# Reading a nanobody interface on a DUF6841 domain

The nanobody covers a surface where a helix of the target lies beside a set of strands. The target is a DUF6841 domain-containing protein from Sphaerotilaceae.

Target sequence: MSLQEVQHFFERYEAAFNALDGDAVADLWHSPSGIAHDHDGVGAVTWWADEAPMRANHLALCDIYRKAGFHRTVGRLVDHHDLGLNQSTALMDWTIERQDGSTLQRFHTHYHLMRGAAGPKVLMCAAYEENIAEMKNHAAE

Starting nanobody: QVQLQESGGGLVQAGGSLRLSCAASGSYFRGATVGWYRQAPGKQREFVAISNSEGTEYAGSVKGRFTISRDNAKNTVYLQMNSLEPEDTAVYYCNVRVSHLSYWGQGTQVTVSA

Backbone model:
């Protein structure tokens, strides 16, 4: 997929999150789809074979953010790679702000996008903890 | 804010049973992947069991002895531990994952004496 298509996709993704519209977020995910996790040194996979569990997950995410004081998010495309005509990988830098302008969360997420009949959607992403001080300090050596 | 509270740990003799509970806050619980991990002294935290909307999974070392269950109405996940062995001695941690977010409880100690 082209850079412009990837940028346009994440503009839609950002807008769905800024509305805290979990259904709009879920509509941008493929079925099946999933997440690879790396948190506190523990690797795990969340895989949704069916659409309903995937949608329930994104509704839950938006509920968490609403209660945590989410005001807005801004995404920046850090890098992308075309994988043929209908796929791309993308690294996104997300910043979530509270109403007072302070940072609620800042993180990177790596995405695998796939264009099907309904347009581009997320097939999988990698979610990982970026600031494990002990492990990151050691690994940087 | 997501908060997790484990309970049910303690001291038990080998062959005994314990039931761990993890109470989670909020309406997100139904859409979450929930599970149990454990950490023995001097070891890395390791997978024990998970429950999601697709089913349950267990580590090979606990399969057939441990059963994970969840009550969505009470926002609670349980770990029934039967036929406990000294090697099961660890701090047991509840984990909740929703999308890219991952949350851990403070842990509950399980000690299995010979």
């Amino acid at each position: 997929m082209s850079l412009q298509e990837v940028q346009h996709f994440f503009e839609r993704y950002e807008a769905a999150f800024n509305a805290l519209d979990g259904d709009a977020v879920a509509d941008l995910w493929h079925s099946p789809s999933g997440i690879a996790h790396d948190h506190d040194g523990v690797g795990a996979v969340t895989w949704w074979a069916d659409e309903a569990p995937m949608r329930a997950n994104h509704l839950a995410l938006c509920d968490i953010y609403r209660k945590a004081g989410f005001h807005r998010t801004v995404g920046r495309l850090v890098d992308h790679h075309d994988l043929g005509l209908n796929q791309s990988t993308a690294l996104m830098d997300w910043t979530i702000e509270r109403q007072d302008g302070s940072t609620l969360q800042r993180f990177h997420t790596h995405y695998h996008l796939m264009r099907g009949a309904a347009g581009p959607k997320v097939l999988m992403c990698a979610a990982y903890e970026e600031n494990i001080a002990e492990m990151k300090n050691h690994a940087a050596e | 804010q997501v908060q997790l509270q484990e309970s049910g740990g303690g001291l038990v003799q080998a062959g005994g049973s314990l039931r761990l509970s993890c109470a989670a806050s909020g309406s997100y619980f139904r859409g979450a992947t929930v599970g149990w991990y454990r950490q023995a002294p001097g070891k890395q935290r390791e997978f024990v069991a998970i429950s999601n909307s697709e089913g349950t999974e267990y580590a090979g070392s606990v399969k057939g002895r441990f059963t994970i269950s969840r009550d969505n109405a009470k926002n609670t996940v349980y770990l029934q531990m039967n036929s406990l062995e000294p090697e099961d001695t660890a701090v047991y941690y509840c984990n909740v994952r929703v999308s890219h977010l991952s949350y851990w409880g403070q842990g509950t100690q399980v000690t299995v004496s010979a």

Numbering runs sequentially along each chain, without an antibody numbering scheme. The target's helix presents Asn57, Ala60, Leu61, Ile64 and Tyr65 to the binder's CDR1 and CDR3 loops. Its strands present His37 and His39 to CDR3, and Val42 to the framework.

All structures and outcomes here come from computation, and none has been checked by experiment. Each variant is compared with the parent sequence, the best design up to that point.

## 1. V98P and S99Q

In CDR3, Val98 rests on target Ala60, Leu61 and Ile64, while Ser99 touches Leu61 and makes a backbone hydrogen bond to Asn57. Is this variant predicted to be affinity-enhancing, affinity-reducing or neutral?

Strongly affinity-reducing, by prediction, so the parent stays. No reliable bound arrangement emerges. Proline may distort the loop or glutamine may crowd it, but their effects cannot be separated.

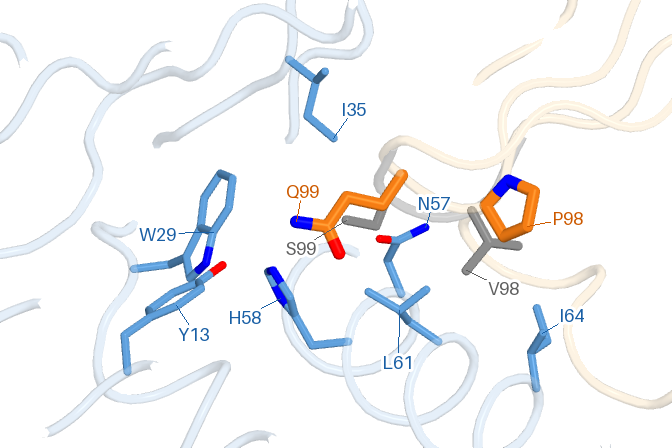
V98P and S99Q near target Asn57, Leu61 and Ile64, with old side chains gray, new ones orange and target residues blue. Each close-up shows one of several predicted models, with close polar atoms joined by dashes; the discussion ignores those that don't recur across predictions.

## 2. V98I

Binder Val98 sits against target Ala60, Leu61 and Ile64. Should V98I be a priority when choosing binders to make?

Yes; predicted binding rises, and V98I is carried forward. Ile98 touches Leu61 and Ile64 as the binder repositions. CDR1 gains hydrogen bonds to target Thr46 and Trp48 and loses those to Asn57 and Asp63. The larger side chain plausibly suits this hydrophobic patch, though the gain may also reflect the new placement.

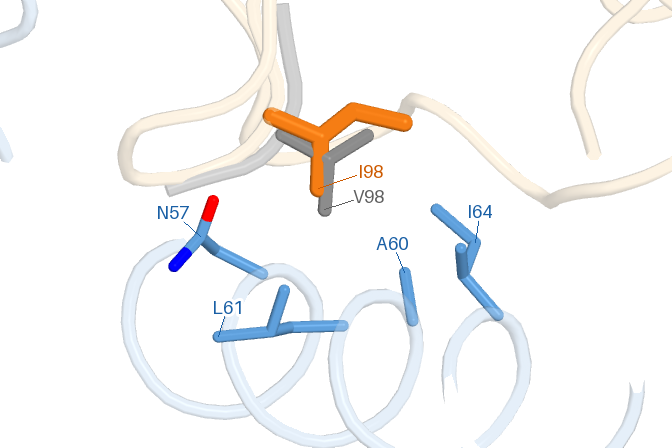
V98I beside target Ala60, Leu61 and Ile64.

## 3. N52Q and S102G

Asn52 in CDR2 grazes target Val45, and Ser102 in CDR3 leans on target His39. How would binding shift with these substitutions?

It would likely weaken, and the parent is kept. Gln52 hydrogen-bonds to the backbone of target Trp47, but binder Ser53 loses its bond there, and Gly102 hardly reaches His39. Glycine may cost packing and loosen CDR3.

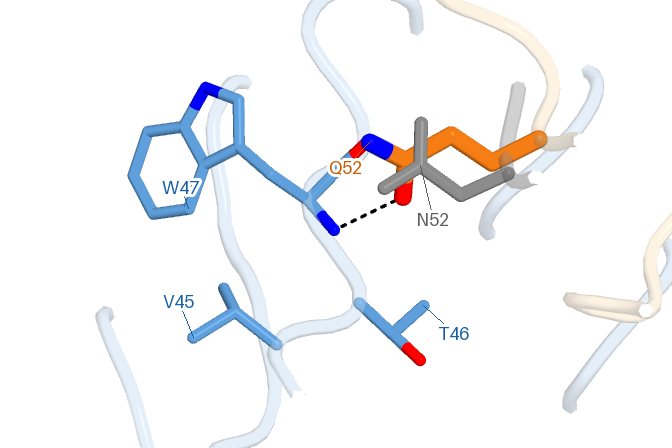
N52Q near target Val45, Thr46 and Trp47.

## 4. N52Q and S53V

Binder Asn52 only brushes target Val45, while Ser53 bonds to the target's Trp47 backbone and touches its Pro53. Does this pair damage binding?

It doesn't; predicted binding is about stable, and the parent remains. In a shifted pose, Gln52 hydrogen-bonds to target Trp48 and the Trp47 backbone, while Val53 meets target Pro53 and Ala56. These gains may simply offset the losses, which include the serine's hydrogen bond.

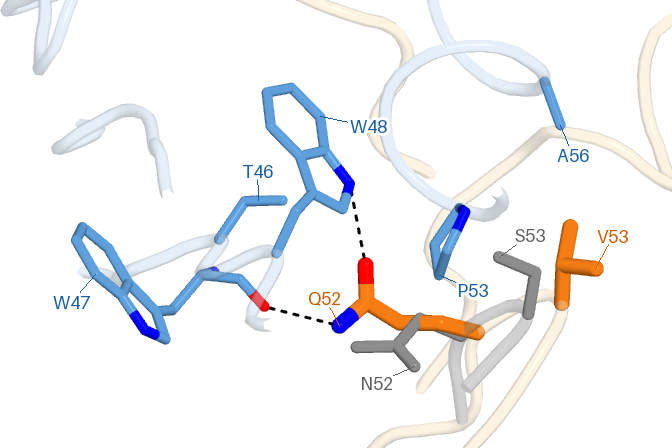
N52Q and S53V near target Trp47, Trp48, Pro53 and Ala56, with the old binder laid onto the new pose.

## 5. N52Q and S99V

Binder Asn52 has little hold on target Val45, and Ser99 touches target Leu61 while its backbone bonds to Asn57. Do these substitutions hurt or help?

They are predicted to help, and both join the parent sequence. The pose moves, and Val99 nestles among target Ile35, Asn57, His58 and Leu61, with backbone bonds to His37 and Asn57. Gln52 bonds to target Trp47 and Trp48. Since N52Q brings no gain in its other pairings, better filling by valine is a plausible explanation, though neither change is isolated.

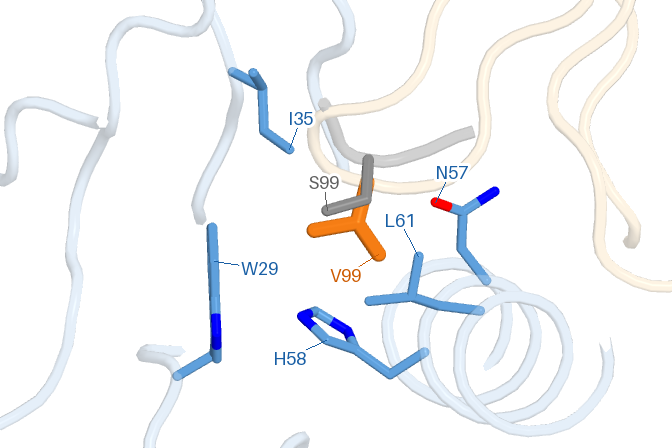
S99V among target Trp29, Ile35, Asn57, His58 and Leu61.

## 6. Q52F and E54D

In CDR2, Gln52 bonds to target Trp47 and Trp48 and touches Pro53, while Glu54 skims target Ala52 and Pro53. Is binding diminished in this variant?

Yes, it is computed to be diminished, so neither change is kept. Phe52 lies on target Val45 and Thr46 but cannot replace glutamine's hydrogen bonds. Asp54 sits near target Asp50, where like charges may repel.

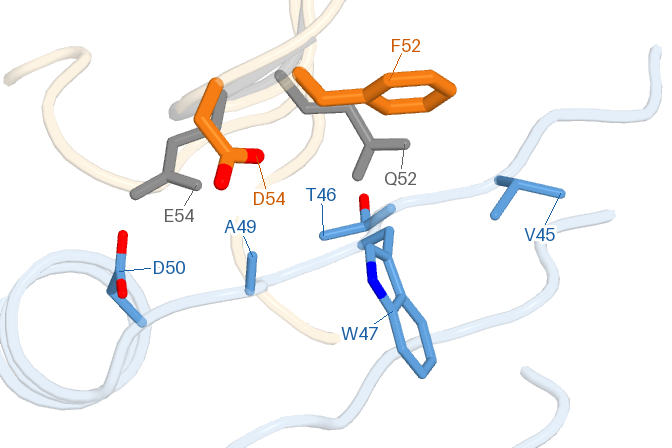
Q52F and E54D near target Val45, Thr46, Trp47 and Asp50, with the old binder laid onto the new pose.

## 7. I98V and V99S

Binder Ile98 now covers target Ala60, Leu61 and Ile64, and Val99 sits among Ile35, Asn57, His58 and Leu61. Does restoring the starting residues enhance affinity, reduce it or leave it alone?

It greatly reduces predicted affinity, and the parent stands. Val98 keeps the same partners, but Ser99 loses Ile35, His58 and the backbone bond to His37. Gln52 is still present, which suggests that the extra hydrophobic bulk in CDR3 matters.

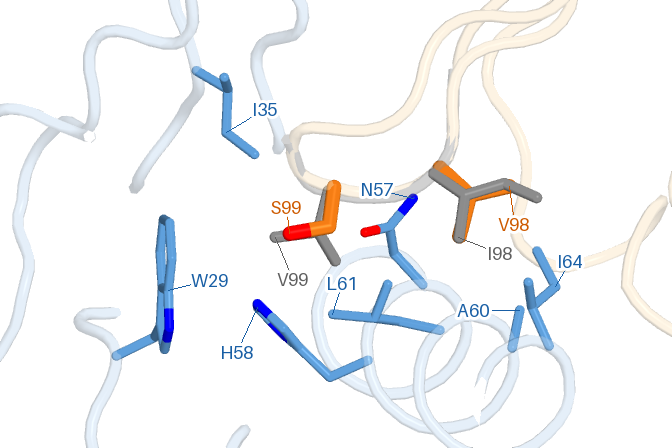
I98V and V99S near target Ile35, His58, Leu61 and Ile64.

## 8. R97I and L101V

In CDR3, Arg97 lies against target His37 and hydrogen-bonds to Val45, Thr46 and Asn57, while Leu101 touches Leu61 and Ile64. Does this variant deserve priority?

No; modelled binding falls, and the parent is retained. The binder shifts, with Ile97 touching target His37 and His39 but lacking arginine's hydrogen bonds. Val101 trades Ile64 for Tyr65. Either the lost polar contacts or the shorter side chain at 101 could be responsible.

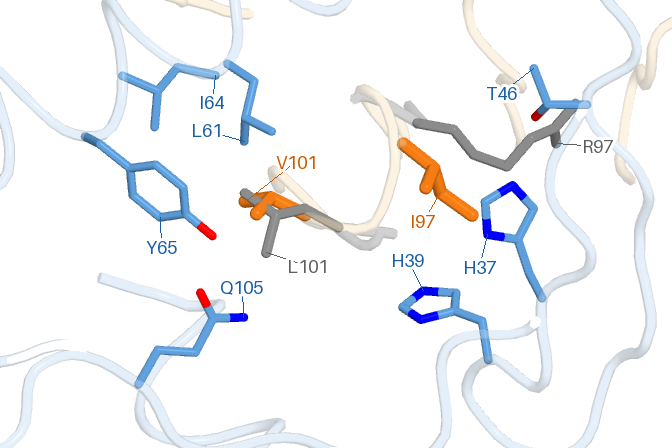
R97I and L101V near target His37, His39, Thr46, Leu61 and Tyr65.

## 9. T33D and R97N

Thr33 in CDR1 rests on target Thr46, and binder Arg97 contacts target His37, Val45, Thr46 and Asn57. Which way would binding move with this pair?

It would probably strengthen, and both substitutions enter the parent sequence. Asp33 hydrogen-bonds to target Trp48. Asn97 keeps the His37 contact and the bonds to Thr46 and Asn57, while binder Tyr37 takes over bonding to the target's Val45 backbone. Compact polar side chains seem to suit these strands, although the credit cannot be divided.

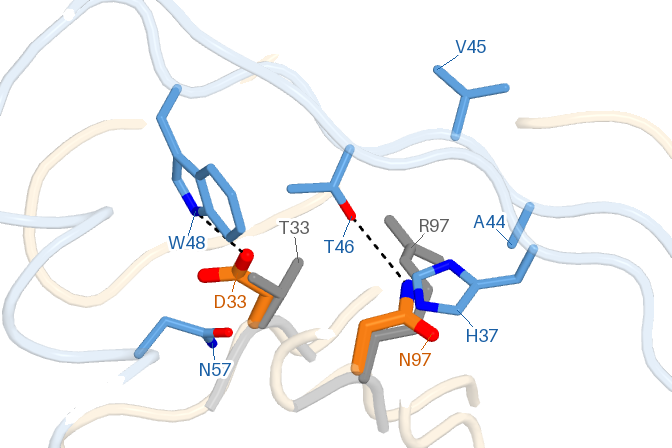
T33D and R97N near target His37, Thr46, Trp48 and Asn57.

## 10. D33Y and E54G

Binder Asp33 bonds to target Trp48, while Glu54 makes only glancing contact with target Ala52 and Pro53. Do these changes harm binding?

They do; predicted binding suffers badly, and the parent is unchanged. Tyr33 lies across target Ala44, Val45 and Thr46 without the Trp48 bond, and Gly54 has no lasting contact. The pose moves, and binder Ser27 loses its bonds to target Asp63 and Lys67. The bulky ring may be displacing CDR1.

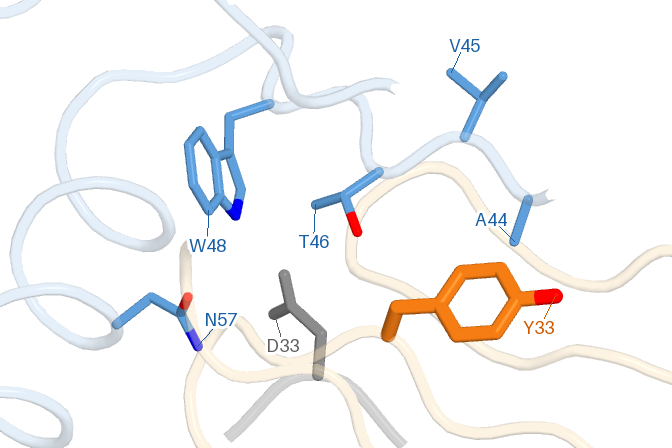
D33Y near target Ala44, Val45, Thr46 and Trp48.

## 11. D33E

Binder Asp33 hydrogen-bonds to target Trp48. Does lengthening it to glutamate hurt or help?

It hurts predicted binding, so aspartate stays. Glu33 keeps the bond and adds packing against target Thr46 and Trp48, but binder Tyr37 loses its bond to the target's Val45 backbone. With the charge unchanged, side-chain length appears to matter.

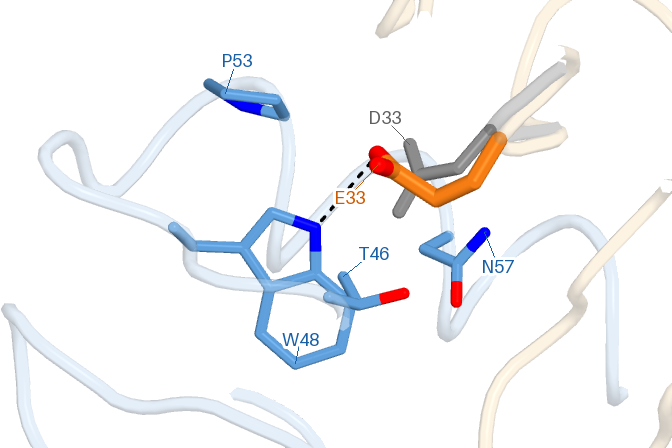
D33E beside target Thr46 and Trp48.

## 12. S53P

Binder Ser53 lightly touches target Ala52, Pro53 and Ala56. Is binding any weaker with proline here?

Yes, it is expected to be weaker, and serine is kept. The proline makes similarly faint contact, while binder Tyr37 loses its bond to target Val45. Local contacts do not explain the decline; a constrained CDR2 backbone is one possibility.

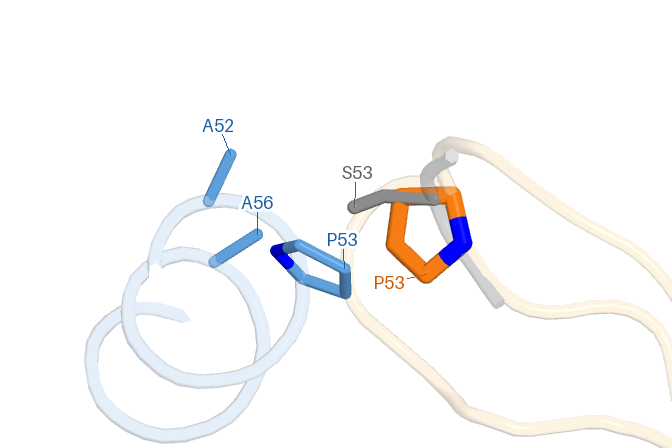
S53P near target Ala52, Pro53 and Ala56.

## 13. E54W

Binder Glu54 sits at the edge of the interface, just brushing target Ala52 and Pro53. Is E54W affinity-enhancing, affinity-reducing or neutral?

Sharply affinity-reducing in the prediction, so the parent holds. Trp54 touches target Ala49 and bonds to the Trp47 backbone, but the binder moves. Its Ser27 loses target Asp63 and Lys67, and its Asp33 switches from Trp48 to Thr46. Accommodating the large ring apparently costs more than it gains.

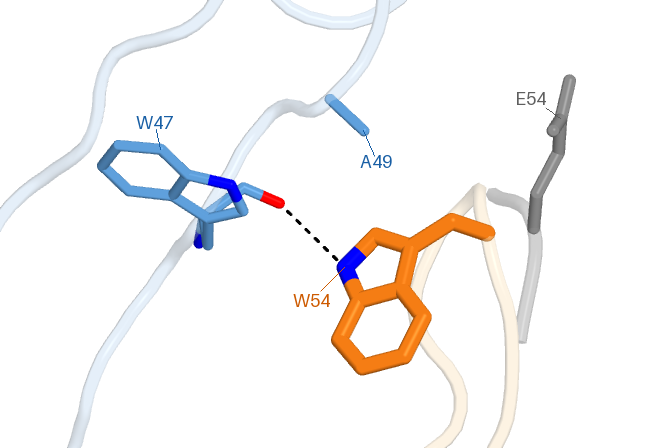
E54W near target Trp47 and Ala49, with the old binder laid onto the new pose.

## 14. S27T and Y28L

In CDR1, Ser27 hydrogen-bonds to target Asp63 and Lys67, and Tyr28 lies on Ala60 and Ile64. Should this variant be prioritized?

No; computed binding drops steeply, and both changes are discarded. Thr27 touches Ile64 without serine's bonds, Leu28 finds no consistent partner, and the pose shifts. The original pair probably secures CDR1 to the helix.

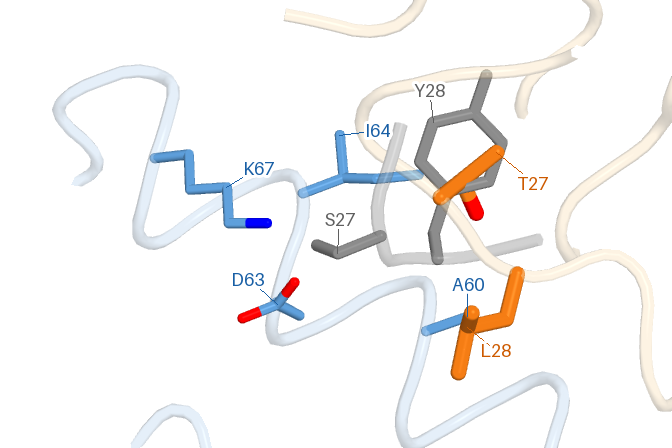
S27T and Y28L near target Ala60, Asp63, Ile64 and Lys67.

## 15. D33L and V99F

Binder Asp33 bonds to target Trp48, and Val99 now sits among target Trp29, Asn57, His58 and Leu61, its backbone bonded to His37 and Asn57. How would binding respond to this pair?

It would likely weaken a great deal, leaving the parent in place. Leu33 loses the hydrogen bond and only skims the strands. Phe99 reaches target Ile35 and Trp48 but loses the His37 bond as the binder shifts. The ring may overfill its site, though the loss of aspartate could also explain the result.

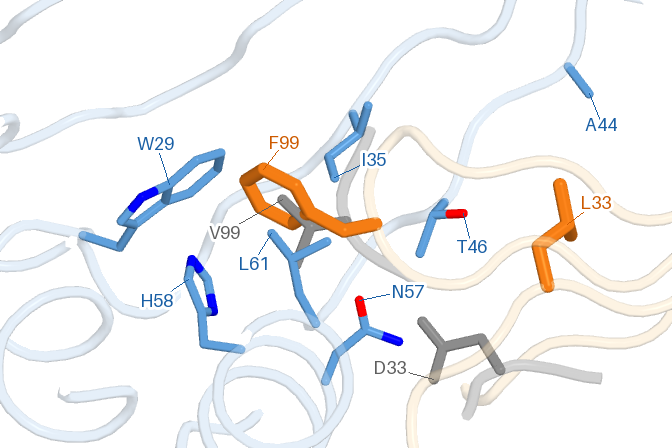
D33L and V99F near target Trp29, Ile35, Thr46, His58 and Leu61.

## 16. D33H and S53V

Binder Asp33 holds target Trp48 by a hydrogen bond, and Ser53 grazes target Ala52, Pro53 and Ala56. Does this combination damage binding?

It does; modelled binding suffers heavily, and the parent is kept. His33 touches target Thr46 and bonds to the Trp47 backbone instead, while Val53 meets target Pro53. The pose shifts, and binder Ser27 loses its bonds to the helix. S53V appears earlier in a neutral pair, so histidine is the likelier cause, though unproven.

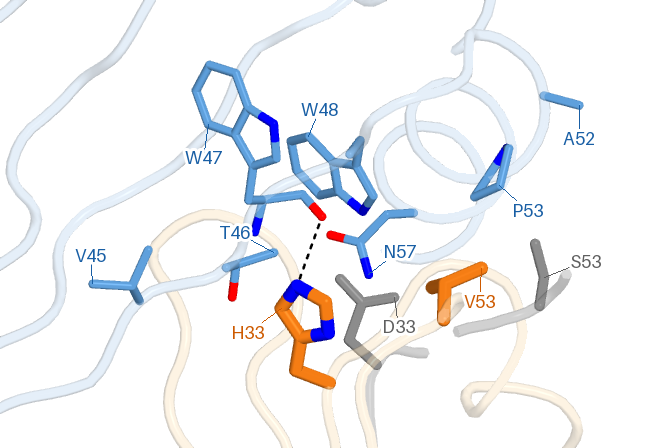
D33H and S53V near target Thr46, Trp47, Trp48 and Pro53.

## The resulting design

The best design is variant 9, carrying T33D, N52Q, R97N, V98I and S99V. It has a confidently modelled interface and is predicted to bind far better than the starting nanobody.

Final sequence: QVQLQESGGGLVQAGGSLRLSCAASGSYFRGADVGWYRQAPGKQREFVAISQSEGTEYAGSVKGRFTISRDNAKNTVYLQMNSLEPEDTAVYYCNVNIVHLSYWGQGTQVTVSA

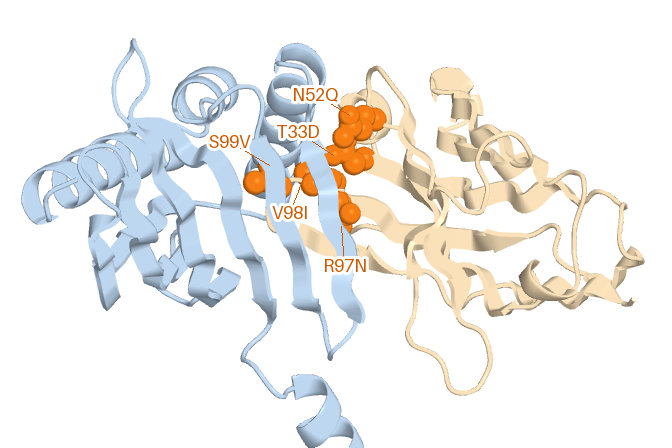
The final complex, with the target pale blue, the binder pale orange and side chains that differ from the start as orange spheres.

## What does this target want from a binder?

The predictions favor medium-sized hydrophobic side chains in CDR3. Binder Ile98 and Leu101 cover target Leu61 and Ile64, and Val99 fits among target Trp29, His58 and Leu61. Binder His100, never varied, touches target Phe107 and bonds to Tyr65, while framework Tyr37, Arg45 and Trp104 lie along the strands.

Around that core, the predictions favor polar groups of the appropriate length: binder Asp33 for target Trp48, Asn97 for Thr46, and Gln52 for the Trp47 backbone. On the helix, they favor keeping binder Ser27 by target Asp63 and Lys67, with Tyr28 on Ala60 and Ile64.

They disfavor glutamate at binder position 33, proline at 53 and tryptophan at 54. Paired substitutions also caution, less firmly, against bulky residues at 33, phenylalanine at 52 or 99, proline at 98 and glycine at 102. A new local contact often comes with weaker predicted binding when hydrogen bonds elsewhere are lost.